Engineer: The target is a thiamine-binding protein domain-containing protein, with this sequence: MPLMEISVVPVGRESGSFSDVIREICMTVEEHGMKYQLTPTATVIEGDVEPLLRLAGDIHRRSFRKGVDRVVTALTIDDRNDEPMEMDTQVSKVRGDAGR

The starting design is a 93-residue minibinder: SSILERFEELMRMLEYDEDVDVKELLRRLKKLAEDVLEELEKRDDADRWKISIVKFLIMILSVMLDNIDDMDKDEVKEVMKKIARHLYRIAFN

What is the site like?

Analyst: The target's strands offer nonpolar Val9, Val11, Val72 and Ala74 alongside polar Glu5, Ser7, Thr76 and Asp78, with loops and helices completing the site. Every structure and binding effect here, however plausible, is predicted rather than measured.

Engineer: The first candidate swaps Ser52→Arg in the binder's third helix. How does it fare?

Analyst: It is favored by the calculation and becomes the current lead. The starting design has no reliable placement, whereas Arg52 now forms a salt bridge with target Asp78 and a hydrogen bond to Thr76. Its reach and positive charge probably provide an anchor.

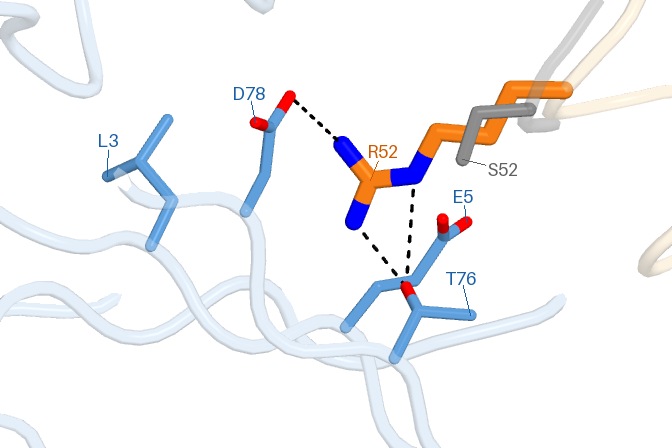
Ser52→Arg, with the old side chain gray, the new one orange, and target residues including Glu5, Thr76 and Asp78 blue. Dashes in these pictures mark polar contacts in a single prediction; some don't hold up in repeat predictions, and the text doesn't count them.

Engineer: What about Phe56→Ile + Ile60→Arg, in the same helix?

Analyst: The pair is expected to hurt and is dropped. Phe56 lies across target residues including Glu5, Ser7 and Ala74, and Ile60 meets Ser7. With both replaced, the binder's placement becomes uncertain, and neither swap can be blamed alone.

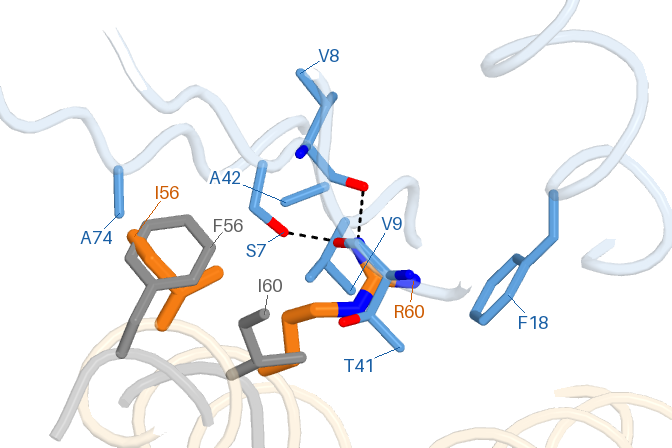
Phe56→Ile + Ile60→Arg near target Ser7, Val9, Ala42 and Ala74.

Engineer: And Ile53→Val + Leu57→Tyr, nearby?

Analyst: The calculation disfavors them, so the current lead stays. Ile53 rests on target Val94 and Leu57 on target Thr41, but this candidate has no dependable pose. Shortening one side chain while enlarging the other may spoil the fit.

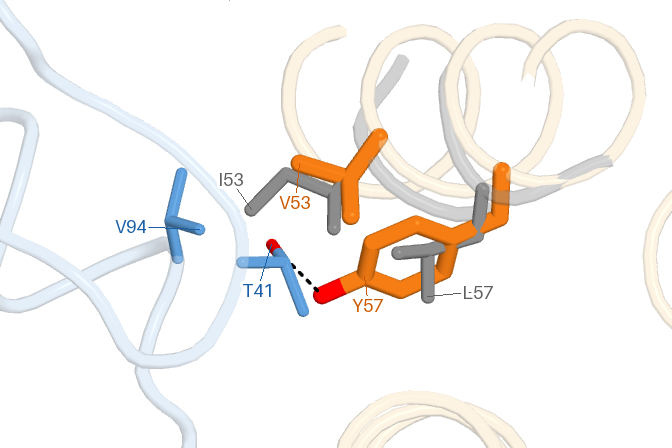
Ile53→Val + Leu57→Tyr with target Thr41 and Val94.

Engineer: What does Met59→Lys do in that helix?

Analyst: It makes no appreciable difference, and Met59 stays. Either side chain contacts target Ala74, probably because both offer a flexible nonpolar stretch. Binder Trp49 gains a hydrogen bond to target Gln90, and Arg52 a salt bridge to target Glu5, without net benefit.

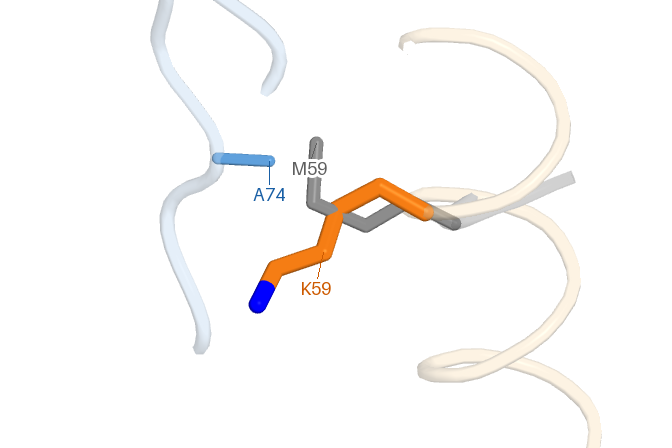
Met59→Lys beside target Ala74.

Engineer: Suppose Ile60→Lys + Glu75→Asp + Lys82→Tyr, spanning the third and fourth helices?

Analyst: That is expected to hurt and is set aside. Beforehand, Ile60 contacts target Ser7, Glu75 lies against target Ser17 and Phe18, and Lys82 grazes target Pro40. Afterward the docking is too uncertain to reveal a cause.

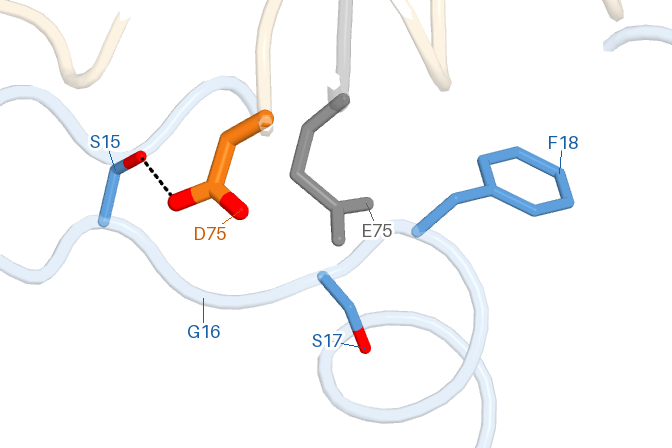
Glu75→Asp with target Ser15, Gly16, Ser17 and Phe18.

Engineer: How about Val63→Thr, in the third helix?

Analyst: It is disfavored, so Val63 remains. Valine nestles against target Val9 and Val72. Threonine is similar in size, yet no reliable pose emerges, suggesting its hydroxyl suits this nonpolar patch poorly.

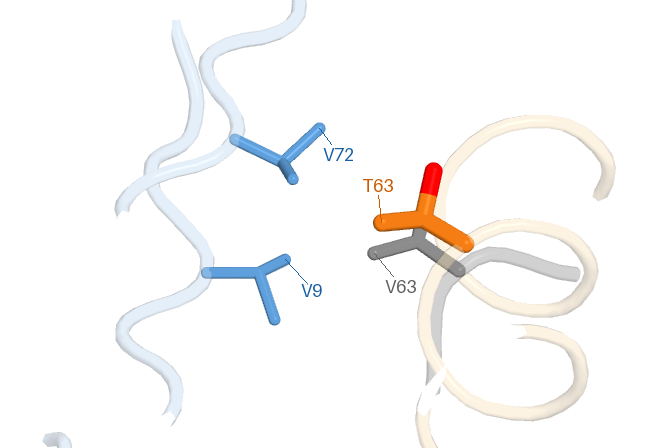
Val63→Thr beside target Val9 and Val72.

Engineer: What happens with Phe56→Arg?

Analyst: The calculation strongly favors it, making this the current lead. Phenylalanine only packs against the target's strands, while arginine keeps contact with Ser7 and Ala74 there and hydrogen-bonds to Ser7 and Thr76. That probably suits this partly polar surface better. Some packing is lost elsewhere, but binder Asp69 and Asp70 gain backbone hydrogen bonds to target Arg13.

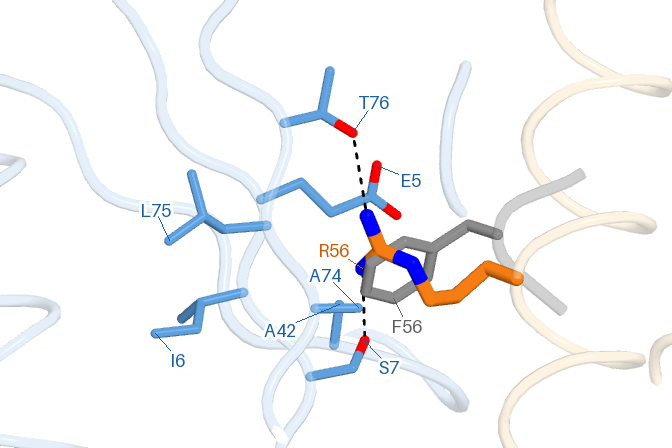
Phe56→Arg among target Glu5, Ser7, Ala74 and Thr76.

Engineer: And Arg52→Ala + Arg56→Glu + Glu75→Lys?

Analyst: Together they are expected to hurt badly and are discarded. The current lead has Arg52 paired with target Asp78, Arg56 bonded to target Ser7 and Thr76, and Glu75 bonded to the target backbone from Gly16 to Phe18. No trustworthy pose survives. Losing both positive charges near target Glu5 and Asp78 is a plausible cause, though no swap is isolated.

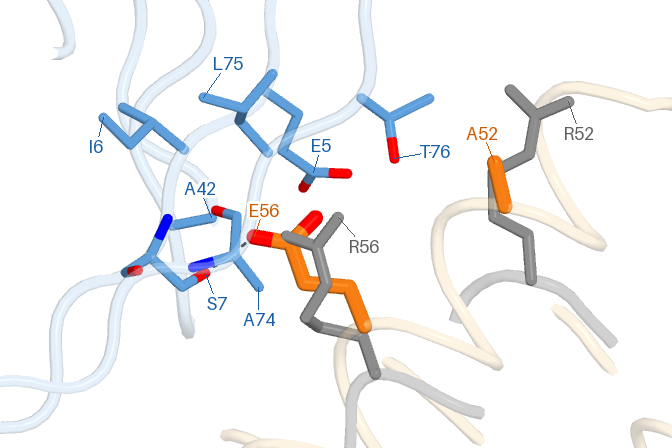
Arg52→Ala + Arg56→Glu near target Glu5, Ser7 and Thr76.

Engineer: What of Asn67→Val, late in the third helix?

Analyst: It is strongly disfavored and not kept. Valine touches target Val11 and Arg70 but cannot make asparagine's hydrogen bond to Arg70. That loss may matter, as may the reshuffled packing of binder Arg56 and Ile60.

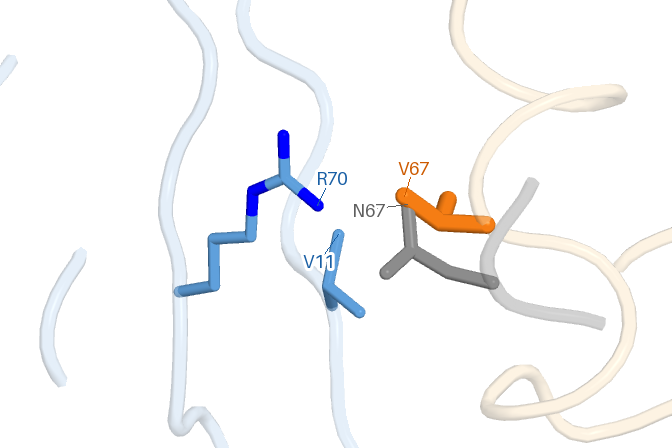
Asn67→Val with target Val11 and Arg70.

Engineer: How does Arg52→Pro compare?

Analyst: It is expected to hurt, so Arg52 stays. Proline loses the salt bridge to target Asp78 and only brushes Thr76, while the binder loop's backbone bonds to target Arg13 disappear. Proline may also distort the helix.

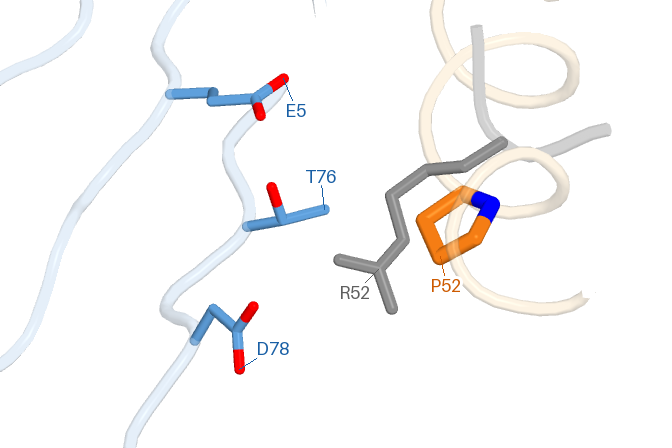
Arg52→Pro near target Glu5, Thr76 and Asp78.

Engineer: What about Asn67→Tyr + Asp70→Glu, the latter in that loop?

Analyst: This candidate is favored and becomes the current lead. Tyr67 keeps the contact with target Val11 and the hydrogen bond to Arg70, and adds packing against Arg70. Glu70 only skims the target, giving up Asp70's salt bridge and backbone bond to target Arg13. Tyrosine could explain the gain, but the swaps come together.

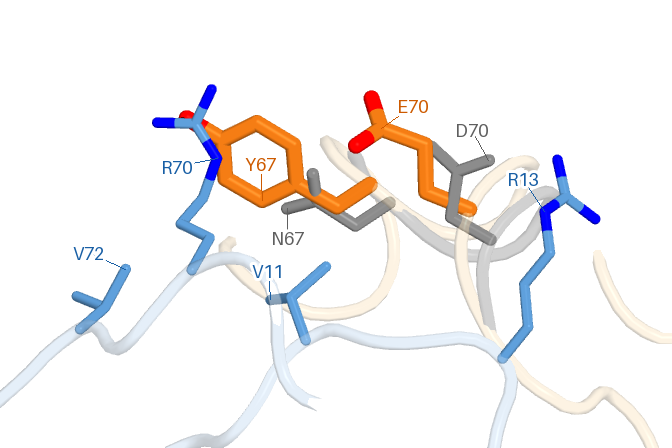
Asn67→Tyr + Asp70→Glu with target Val11, Arg13 and Arg70.

Engineer: And Leu57→Asp + Glu75→Leu?

Analyst: The calculation sees little change, and neither is adopted. Asp57 replaces packing against target Thr41 with a hydrogen bond. Leu75 still touches target Phe18 but loses glutamate's hydrogen bonds around it. Gains and losses may cancel.

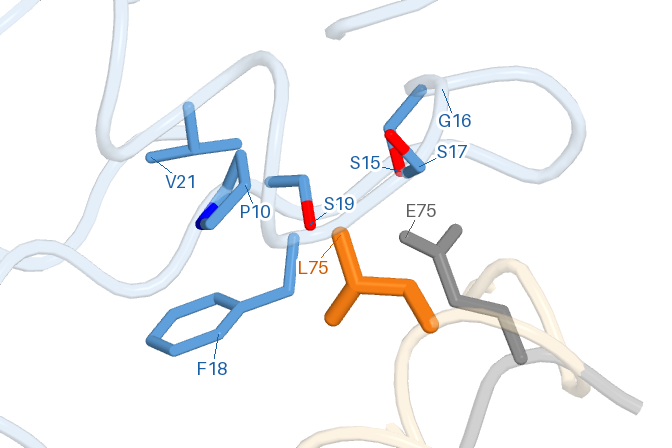
Glu75→Leu near target Gly16, Ser17 and Phe18.

Engineer: What comes of Leu57→Asp + Val63→Thr + Arg85→Glu?

Analyst: They are strongly disfavored, and the current lead holds. Asp57 again bonds to target Thr41, Thr63 still meets target Val9 and Val72, and binder position 85, in the fourth helix, has no lasting contact either way. Thr63 is suspect, being disfavored alone, but these contacts do not explain so large a drop.

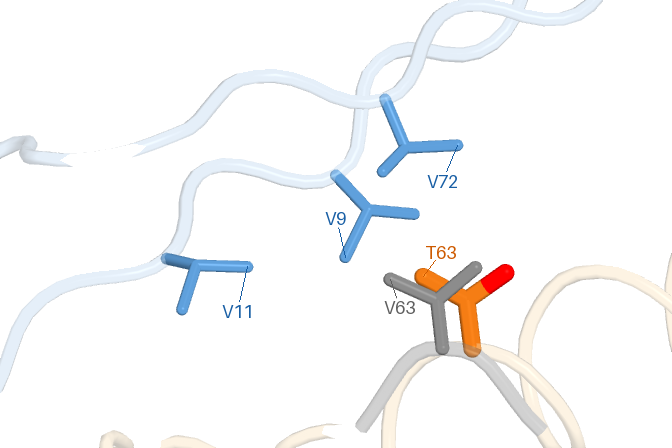
Val63→Thr with target Val9, Val11 and Val72.

Engineer: How does Val79→Met fare in the fourth helix?

Analyst: It comes out about even and is left out. Both side chains lean on target Phe18. Binder Glu70 gains a hydrogen bond to the target backbone, while Glu75 loses some.

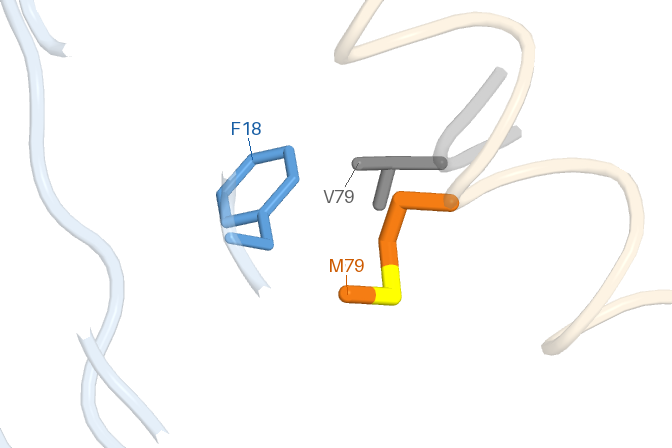
Val79→Met beside target Phe18.

Engineer: And Lys73→Pro + Val79→Met + Lys82→Ala, all in that helix?

Analyst: The combination is expected to help and becomes the current lead. Met79 now reaches target Val9 as well as Phe18, Ala82 lightly touches target Pro40 and Thr41, and Pro73 makes no steady contact, nor did either lysine. Binder Arg56 takes over Arg52's salt bridge to target Glu5. Since Met79 alone changes little, its companions probably contribute, perhaps by adjusting how the helix sits.

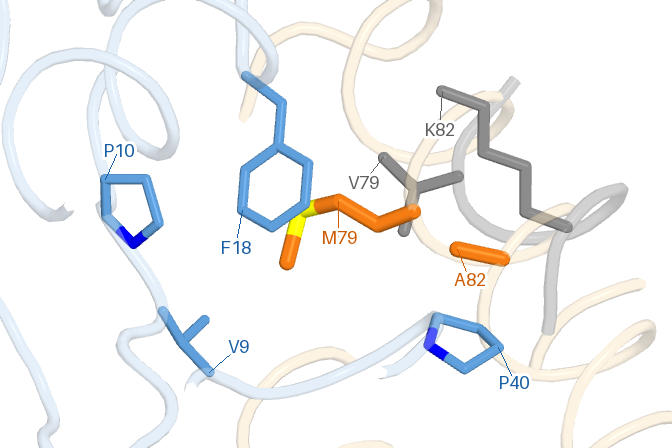
Val79→Met + Lys82→Ala with target Val9, Phe18 and Pro40.

Engineer: What about Arg89→Gln, farther along?

Analyst: It is expected to be roughly neutral, so Arg89 stays. Its contact with target Gly96 gives way to glancing ones with Pro40, Arg95 and Gly96, suggesting the charge is dispensable.

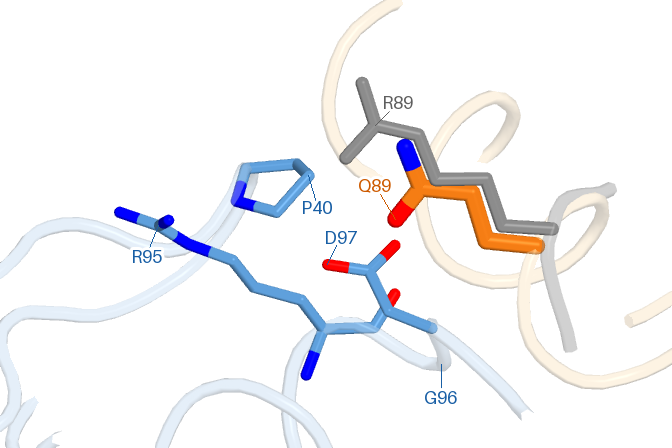
Arg89→Gln near target Pro40, Arg95 and Gly96.

Engineer: Which design is best overall?

Analyst: The one carrying Ser52→Arg + Phe56→Arg + Asn67→Tyr + Asp70→Glu + Lys73→Pro + Val79→Met + Lys82→Ala. It is strongly favored over the start, with a confidently predicted interface: SSILERFEELMRMLEYDEDVDVKELLRRLKKLAEDVLEELEKRDDADRWKIRIVKRLIMILSVMLDYIDEMDPDEVKEMMKAIARHLYRIAFN

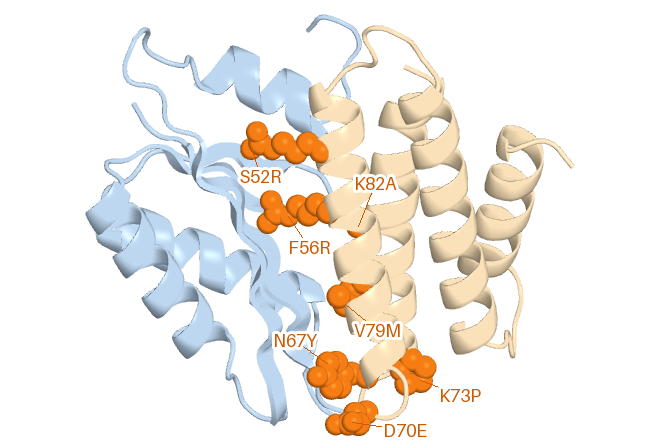
The final complex, with the target pale blue, the binder pale orange and side chains differing from the start as orange spheres.

Engineer: So what does this target want from a binder?

Analyst: The predictions favor arginines at binder positions 52 and 56, facing target Asp78, Thr76, Glu5 and Ser7. They favor nonpolar Val63 against target Val9 and Val72, and a side chain at 67 that both packs and hydrogen-bonds with target Arg70, as tyrosine does. In the best model, the binder loop's backbone holds target Gly12 and Arg13, while binder Glu75 and Met79 meet target Phe18, with methionine favored only in combination.

Binder positions 59 and 89 look more tolerant. The predictions argue against proline at 52, threonine at 63, valine at 67, and combinations that strip away both central arginines.